# Nanobody mutations against single-stranded DNA-binding protein

The target is single-stranded DNA-binding protein: MWGQTLQIGHIGEPEARTNGSGKTYVRFGINMAKKSGDEPMWLNCILGGRFAEVMKDRLKRGQLVFVEGELSFRKADNGTVYTNLMVDTCRILRDPRSAGAADDGDDKVEFPF

The starting nanobody, numbered sequentially rather than by an antibody scheme: EVQLVESGGGLVQPGGSLRLSCAASGFLSSIRRLSWVRQAPGKGLEWVATINLVYRYPDYVDSVQGRFTISRDNAKKSLYLQMNSLRAEDTAVYYCARILPDFEDDTIEFLKRGQGTLVTVSS

The predicted pose of the binder on its target:
Amino acid sequence: MWGQTLQIGHIGEPEARTNGSGKTYVRFGINMAKKSGDEPMWLNCILGGRFAEVMKDRLKRGQLVFVEGELSFRKADNGTVYTNLMVDTCRILRDPRSAGAADDGDDKVEFPF
Amino acid sequence: EVQLVESGGGLVQPGGSLRLSCAASGFLSSIRRLSWVRQAPGKGLEWVATINLVYRYPDYVDSVQGRFTISRDNAKKSLYLQMNSLRAEDTAVYYCARILPDFEDDTIEFLKRGQGTLVTVSS
């Protein structure tokens, strides 16, 4: 039994990457800081699969997003533990204040499936 | 606590069809998604398809897109994989599973799986 992790927050610069099999995934941080002006507290998010192909063009720095997924913990050779949220669901809730993009207000890609 | 039992594998000619079934039992209300994963002879695991059980959003590996359909039947608590236009490269043991994929390492960790069902596509 795995627990699900739900998070809402503003994201850093998303980065589309290609893994060893040639498949696309998107890496981005979600800021977990409690209030504006605090130092950022980033949770690494990994979004893969077919959904990554759609979301790589939709995710933008500064968006407010909702994510749901399962935490993955990796231990590096030096003993450091890295935490990633392996995203199952990603919904863009709001563009950055000055973005002006209109299509984000109608999030049909998330609902009609 | 979740139990997964696959069935429906067999021998089929290229171009043919098969429907795989996965009976799920136990505490199903906490499960957000279920997947099909396959392993061809002498190869590693390959993710095939996933369906989000809450939002019903299906996703497929490119090689099966348009040929395979993942679906569920809530009344029977079953997951299906309809496989059409089968090809020799589809030959594998197919698992119904809960997985944790690592997209950076391109690896799959089984959180729970069934015993597998063999699909052979041969002339």
């Amino acid at each position: 039994m795995w627990g699900q992790t739900l998070q809402i927050g503003h994201i850093g610069e998303p980065e589309a990457r290609t893994n060893g099999s040639g498949k696309t995934y998107v890496r981005f941080g979600i800021n977990m800081a409690k209030k504006s002006g605090d130092e950022p507290m980033w949770l690494n998010c990994i979004l893969g699969g077919r959904f990554a192909e759609v979301m790589k063009d939709r995710l933008k720095r500064g968006q407010l997003v909702f994510v749901e997924g399962e935490l993955s913990f990796r231990k590096a050779d030096n003993g450091t533990v890295y935490t990633n949220l392996m995203v199952d669901t990603c919904r863009i809730l709001r563009d950055p204040r000055s973005a002006g993009a209109a299509d984000d207000g109608d999030d049909k890609v998330e609902f009609p499936f | 606590e979740v139990q997964l039992v696959e069935s429906g594998g067999g021998l089929v000619q290229p171009g043919g069809s098969l429907r795989l079934s996965c009976a799920a039992s136990g505490f199903l209300s906490s499960i957000r998604r279920l997947s099909w994963v396959r392993q061809a002879p002498g190869k590693g695991l390959e993710w095939v398809a996933t369906i989000n059980l809450v939002y019903r959003y299906p996703d497929y590996v490119d090689s099966v897109q348009g040929r395979f359909t993942i679906s569920r039947d809530n009344a029977k608590k079953s997951l299906y994989l309809q496989m059409n236009s089968l090809r020799a490269e589809d030959t594998a043991v197919y698992y119904c599973a809960r997985i944790l994929p690592d997209f950076e390492d391109d690896t799959i960790e089984f959180l729970k799986r069934g015993q597998g069902t063999l699909v052979t596509v041969s002339s």

All structures and outcomes here come from computational predictions of the complex and its interface, not from measurements.

## Trial 1: D102->G/D105->E

In the binder's CDR3, D102 and D105 each form a salt bridge with target R74. What consequence is D102->G/D105->E predicted to have for binding?

Result: Predicted binding becomes weaker, and the starting design remains the running best. The variant has no reliable pose. Removing one carboxylate and moving the other outward may spoil the pairing with R74, but neither mutation can be blamed alone.

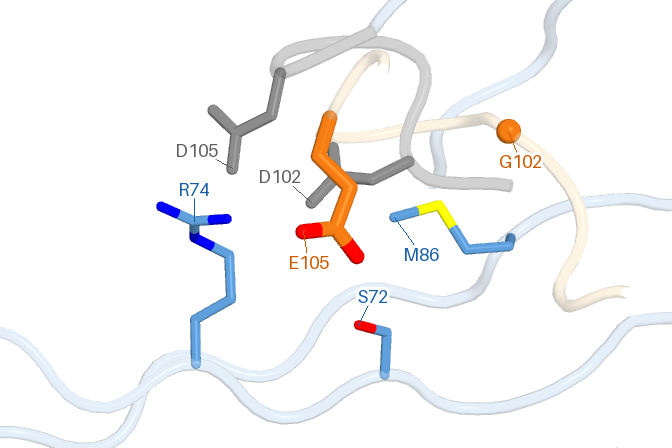
D102->G/D105->E laid onto the earlier design's pose, with old side chains gray, new ones orange, and target S72, R74 and M86 blue. Only one of the repeated predictions is pictured each time, with dashes for its possible hydrogen bonds; the discussion ignores those that don't recur across predictions.

## Trial 2: F103->L/E104->Q

CDR3's F103 rests against target Y25, I46 and G48, and its backbone hydrogen-bonds to N19. Binder E104 forms salt bridges with target R17 and R27 and touches Y25 and I46. Can the F103->L/E104->Q variant be expected to out-bind the running best?

Result: No, it falls short, and its placement on the target is uncertain. The loss of an aromatic ring, a negative charge or both could be responsible.

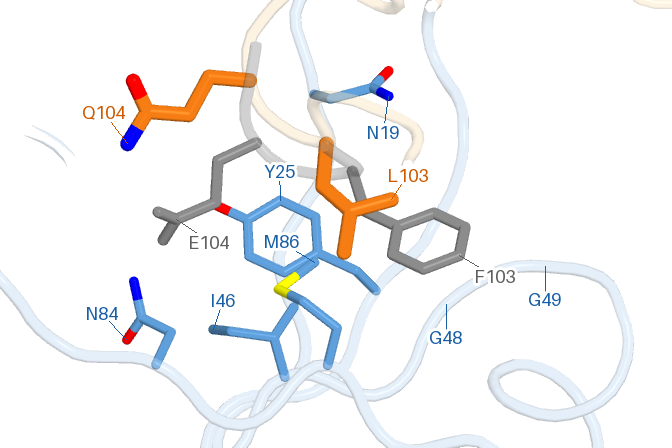
F103->L/E104->Q near target N19, Y25, I46 and G48.

## Trial 3: R33->W/L111->Y

R33 in CDR1 forms salt bridges with target E70 and D88, while L111 in CDR3 only grazes E70. Does R33->W/L111->Y leave predicted binding intact?

Result: No, it impairs predicted binding, and no dependable pose emerges. A bulky, neutral tryptophan cannot replace arginine's pairing with two acids, which is a plausible cause, though the tyrosine may contribute.

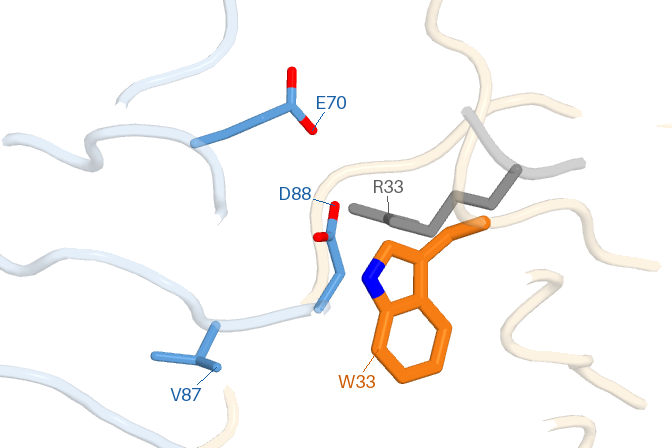
R33->W beside target E70, V87 and D88.

## Trial 4: I99->F

I99 in CDR3 makes only marginal contact with target E70. How does the I99->F variant fare in the prediction, compared with the running best?

Result: It fares worse and cannot be placed with confidence. The contacts do not explain this; the larger ring might disturb the loop's own shape.

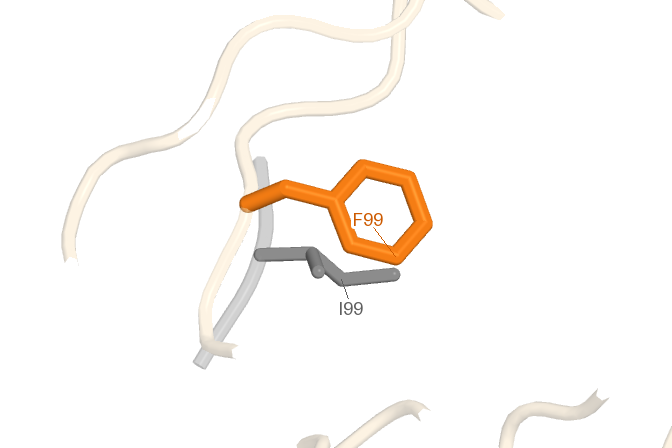
I99->F, with no target residue close enough to draw.

## Trial 5: L100->I/P101->F

In CDR3, L100 lies against target S72 and M86, and P101 just brushes M86. What is the expected binding outcome of L100->I/P101->F?

Result: Binding is expected to be about unchanged, so neither mutation is kept. Binder I100 meets target E70 and M86, while F101 still hardly reaches M86. Isoleucine seems to preserve the nonpolar contact, and the ring finds little new surface.

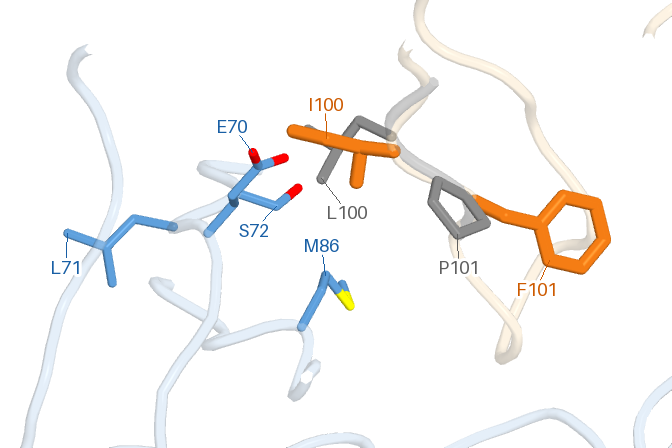
L100->I/P101->F near target E70, L71, S72 and M86.

## Trial 6: F103->W

The ring of CDR3's F103 sits on the patch formed by target Y25, I46 and G48. What consequence does F103->W have for modelled binding?

Result: Modelled binding becomes much stronger, and this variant is now the running best. W103 keeps those contacts and the backbone hydrogen bond to target N19, and also reaches G49. Glycines leave the target's backbone exposed, and the broader indole probably covers that surface better. Elsewhere, binder L100 and D106 gain packing against target E70 and S21 respectively, while binder R33 loses its packing against D88.

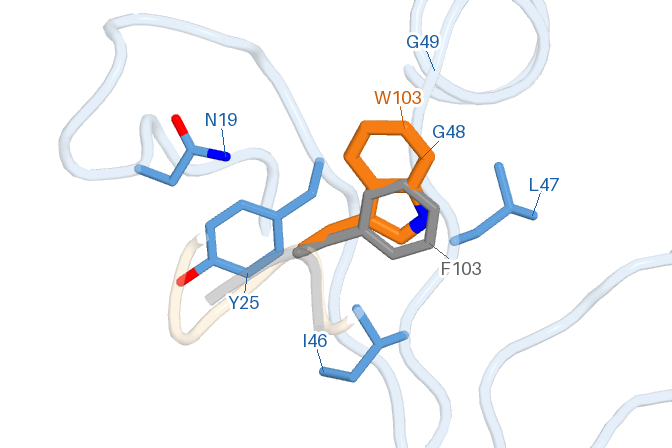
F103->W with target N19, Y25, I46, G48 and G49.

## Trial 7: P101->K

P101, in CDR3, only skims target M86. Can the P101->K variant out-bind the running best in the prediction?

Result: Yes, it can, and K101 is carried forward with W103. The lysine also scarcely touches M86, so direct contact does not explain the gain. Binder R33 and L100 regain packing against target D88 and S72, while binder L100, W103 and D106 lose it against target E70, I46 and S21 respectively. Replacing the rigid proline may let the loop settle differently.

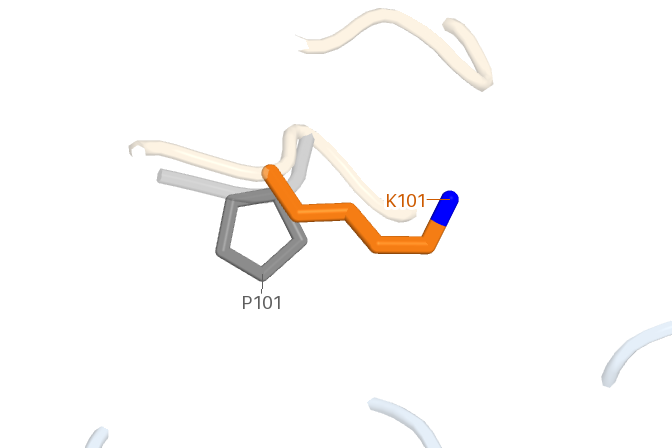
P101->K, with no target residue near enough to show.

## Trial 8: S30->H

S30 in CDR1 lightly touches target Q4. Does S30->H leave computed binding intact?

Result: Yes, it is essentially untouched, and the running best stays. H30 leans against target W2, but this contact near the end of the target chain appears to add little.

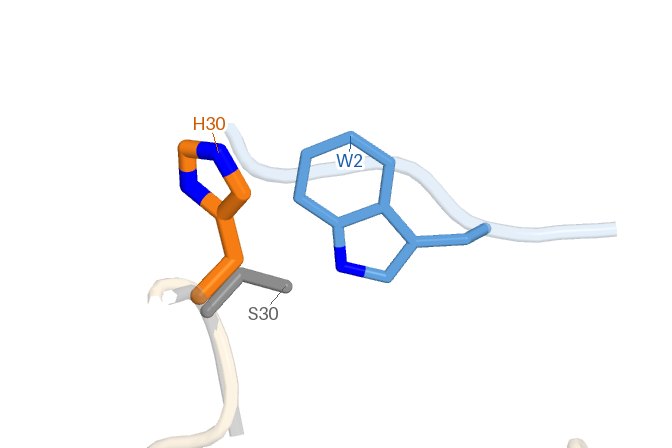
S30->H beside target W2.

## Trial 9: R98->N

R98 in CDR3 forms a salt bridge with target E70. How is the R98->N variant predicted to fare against the running best?

Result: It fares about equally and is not kept. N98 makes no lasting contact with the target. The bridge seems dispensable, perhaps because binder R33 also pairs with E70.

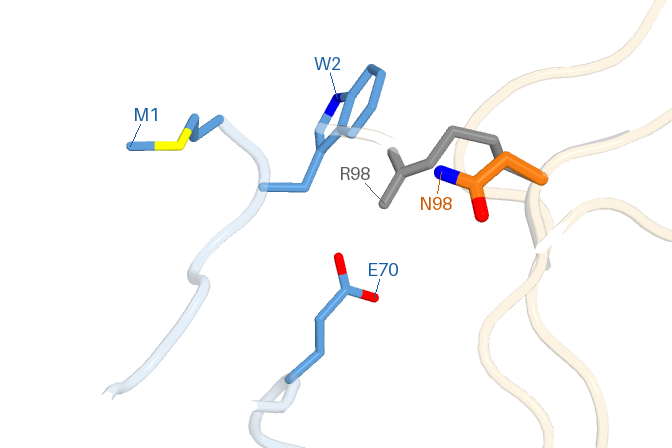
R98->N near target M1, W2 and E70.

## Trial 10: R32->N/N52->H

R32 in CDR1 lies against target E68 and D88, forming a salt bridge with E68. N52 in CDR2 hydrogen-bonds to the backbone of D88. What is the expected binding outcome of R32->N/N52->H?

Result: Binding is expected to diminish, and the pair is dropped. H52 keeps the hydrogen bond and presses against D88, and binder L111 gains contact with target W2. N32 still touches D88 but loses E68. The missing salt bridge is the likeliest cost, although neither mutation is tried alone.

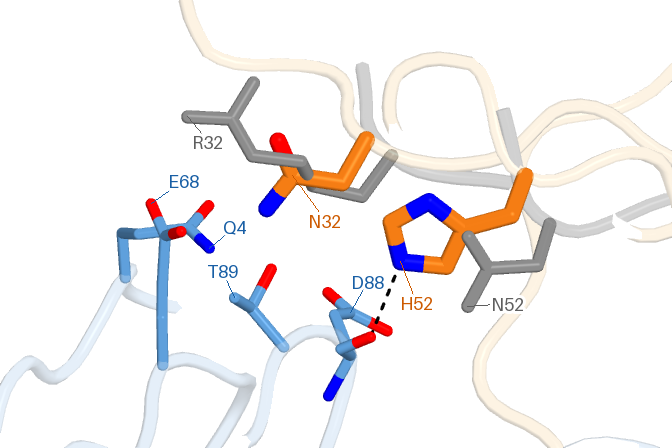
R32->N/N52->H with target Q4, E68, D88 and T89.

## Trial 11: L111->I

L111 in CDR3 has only glancing contact with target M1 and E70. What consequence does L111->I have for predicted binding?

Result: Practically none, and the running best stays. I111 grazes the same two residues, as might be expected of a conservative swap at the edge of the interface.

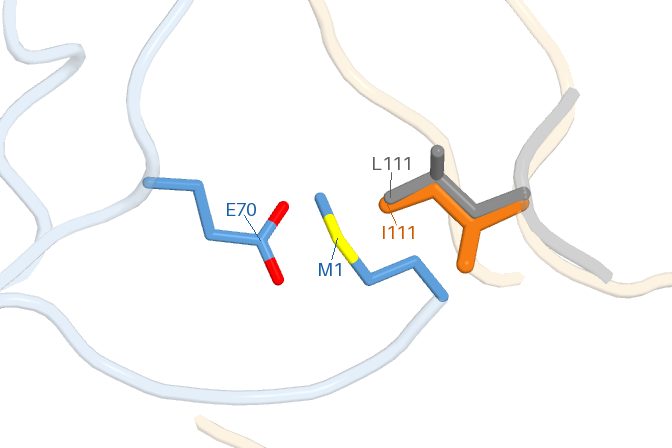
L111->I near target M1 and E70.

## Trial 12: P58->K

P58 in CDR2 just reaches target R50. Can the P58->K variant be expected to out-bind the running best?

Result: Yes, it can, and it becomes the running best. K58 touches R50 only faintly too, so the contacts leave the improvement unexplained. A freer CDR2 backbone is one possibility.

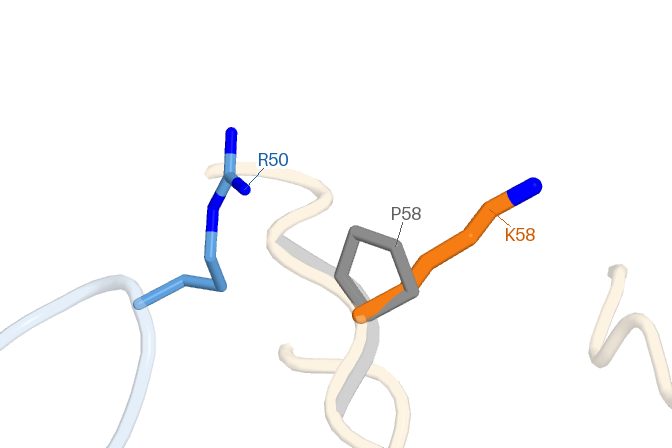
P58->K beside target R50.

## Trial 13: R56->G/D102->N

R56 in CDR2 has no persistent target contact, and D102 in CDR3 now rests on target M86. Does R56->G/D102->N leave modelled binding intact?

Result: Yes, and it improves modelled binding, so both mutations are carried forward. G56 still has no regular partner, and N102 stays on M86. Binder V54 gains contact with target T89, while binder D106 loses a hydrogen bond to the backbone of target S21. A neutral amide may suit the nonpolar methionine better, or glycine may let CDR2 adjust; the trial cannot separate the two.

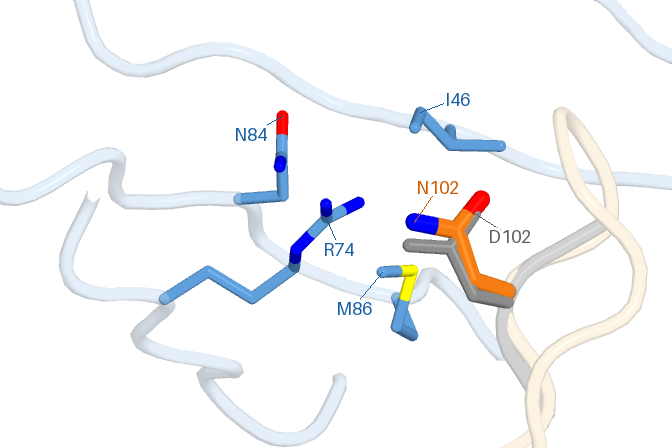
D102->N with target I46, R74, N84 and M86.

## Trial 14: D106->E

D106 in CDR3 hydrogen-bonds to target N19 and S21. How does the D106->E variant fare in the prediction, compared with the running best?

Result: It fares about equally, so D106 stays. E106 lies against N19 and S21, hydrogen-bonding to S21 and to the target backbone at G20 and S21. Binder E104 also gains packing against target R27. The cost of ordering a longer side chain may offset these additions.

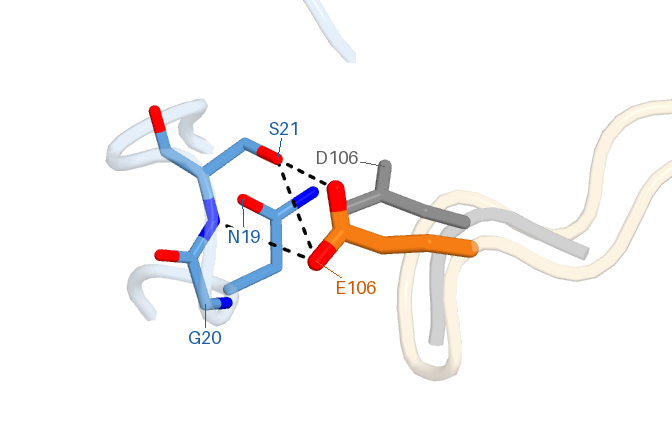
D106->E beside target N19, G20 and S21.

## Trial 15: N102->Y

N102 in CDR3 sits against target M86. What is the expected binding outcome of N102->Y?

Result: Binding is expected to be greatly diminished, and N102 stays. The tyrosine lies on target S72 and R74 instead of M86. Binder R33 and W103 gain packing against target D88 and I46, but binder V54 loses target T89, and binder E104 loses its salt bridge with target R27. The ring is probably too large to fit without shifting the rest of the interface.

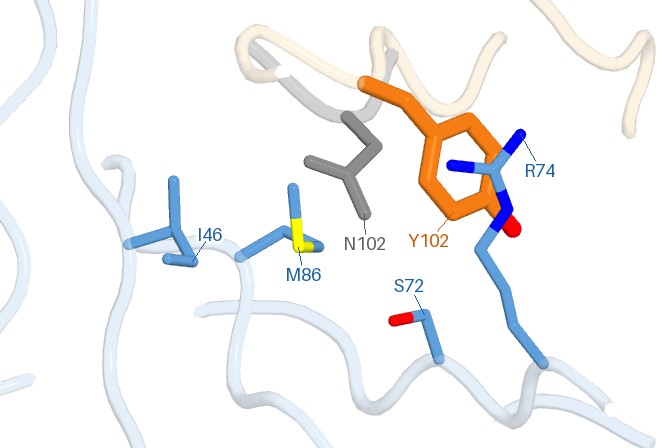
N102->Y with target I46, S72, R74 and M86.

## Trial 16: E104->M

E104 in CDR3 touches target Y25 and forms a salt bridge with R27. What consequence does E104->M have for computed binding?

Result: Computed binding is about unchanged, and E104 is retained. M104 nestles against target Y25, R27 and I46, so added nonpolar contact plausibly makes up for the lost charge pair.

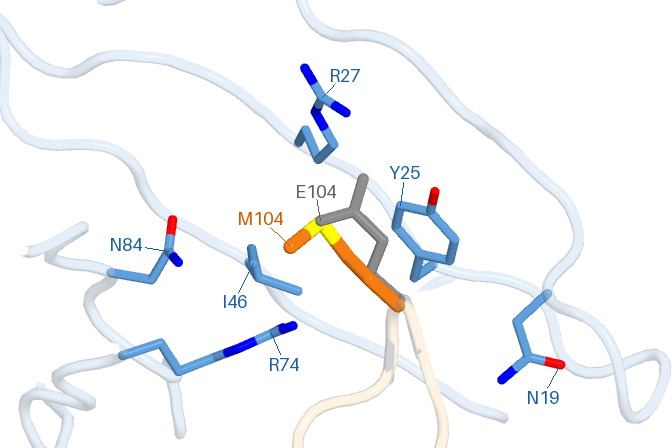
E104->M among target residues including Y25, R27 and I46.

## Trial 17: Y57->H/L100->T

Y57 in CDR2 lies across the target's helical residues R50, F51 and V54. L100 in CDR3 covers the target's strand residues E70, S72 and M86. Can the Y57->H/L100->T variant out-bind the running best in the prediction?

Result: No, it falls far short and is dropped. H57 retains only F51, and T100 trades its packing for a hydrogen bond to E70. Binder W103 regains target I46, but binder V54 loses target T89, and binder Y55 and Y60 lose hydrogen bonds to target C90 and K23. Smaller, more polar side chains probably loosen both patches, though each mutation's share is unknown.

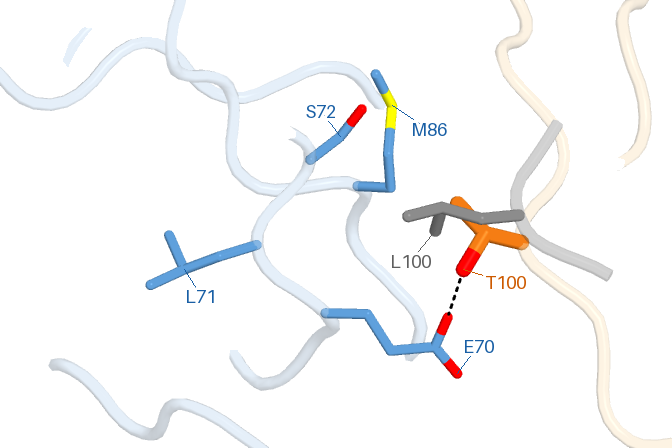
L100->T near target E70, L71, S72 and M86.

## The resulting design

The overall best is the variant from trial 13. It carries R56->G/P58->K/P101->K/D102->N/F103->W and is predicted to bind far better than the starting nanobody.

Its sequence: EVQLVESGGGLVQPGGSLRLSCAASGFLSSIRRLSWVRQAPGKGLEWVATINLVYGYKDYVDSVQGRFTISRDNAKKSLYLQMNSLRAEDTAVYYCARILKNWEDDTIEFLKRGQGTLVTVSS

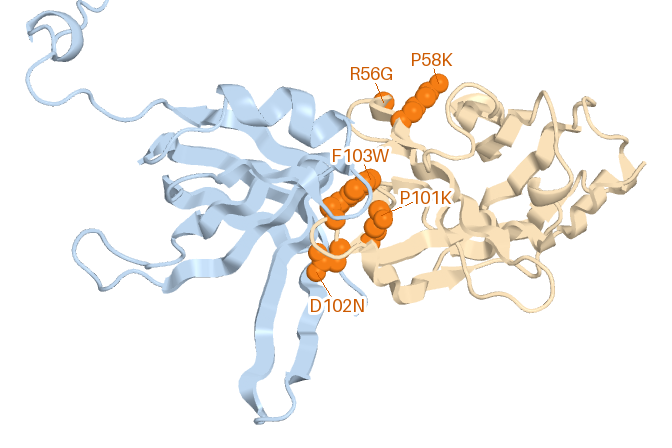
The whole final complex, with the target pale blue, the binder pale orange, and side chains that differ from the start as orange spheres.

## What this target wants from a binder

The predictions favor a broad aromatic side chain at binder position 103, where tryptophan covers target G48 and G49. They also appear to favor an aliphatic residue at 100 against target M86, and tyrosine at 57 along the target helix, though these positions are changed only in paired mutations.

Around this packing, the favored design matches charges: binder R32 and R33 face target E68, E70 and D88, and binder D105 faces target R74. Not every salt bridge is needed, since binder position 98 tolerates asparagine and 104 tolerates methionine. Lysine is favored over proline at 58 and 101 despite little direct contact, and glycine at 56 is favored together with a compact, neutral asparagine at 102.

The predictions argue against bulky rings at binder positions 99 and 102, and against combinations that remove the CDR1 arginines or shrink the main packing residues. Extra contacts alone, as at 30 and 106, do not ensure better predicted binding.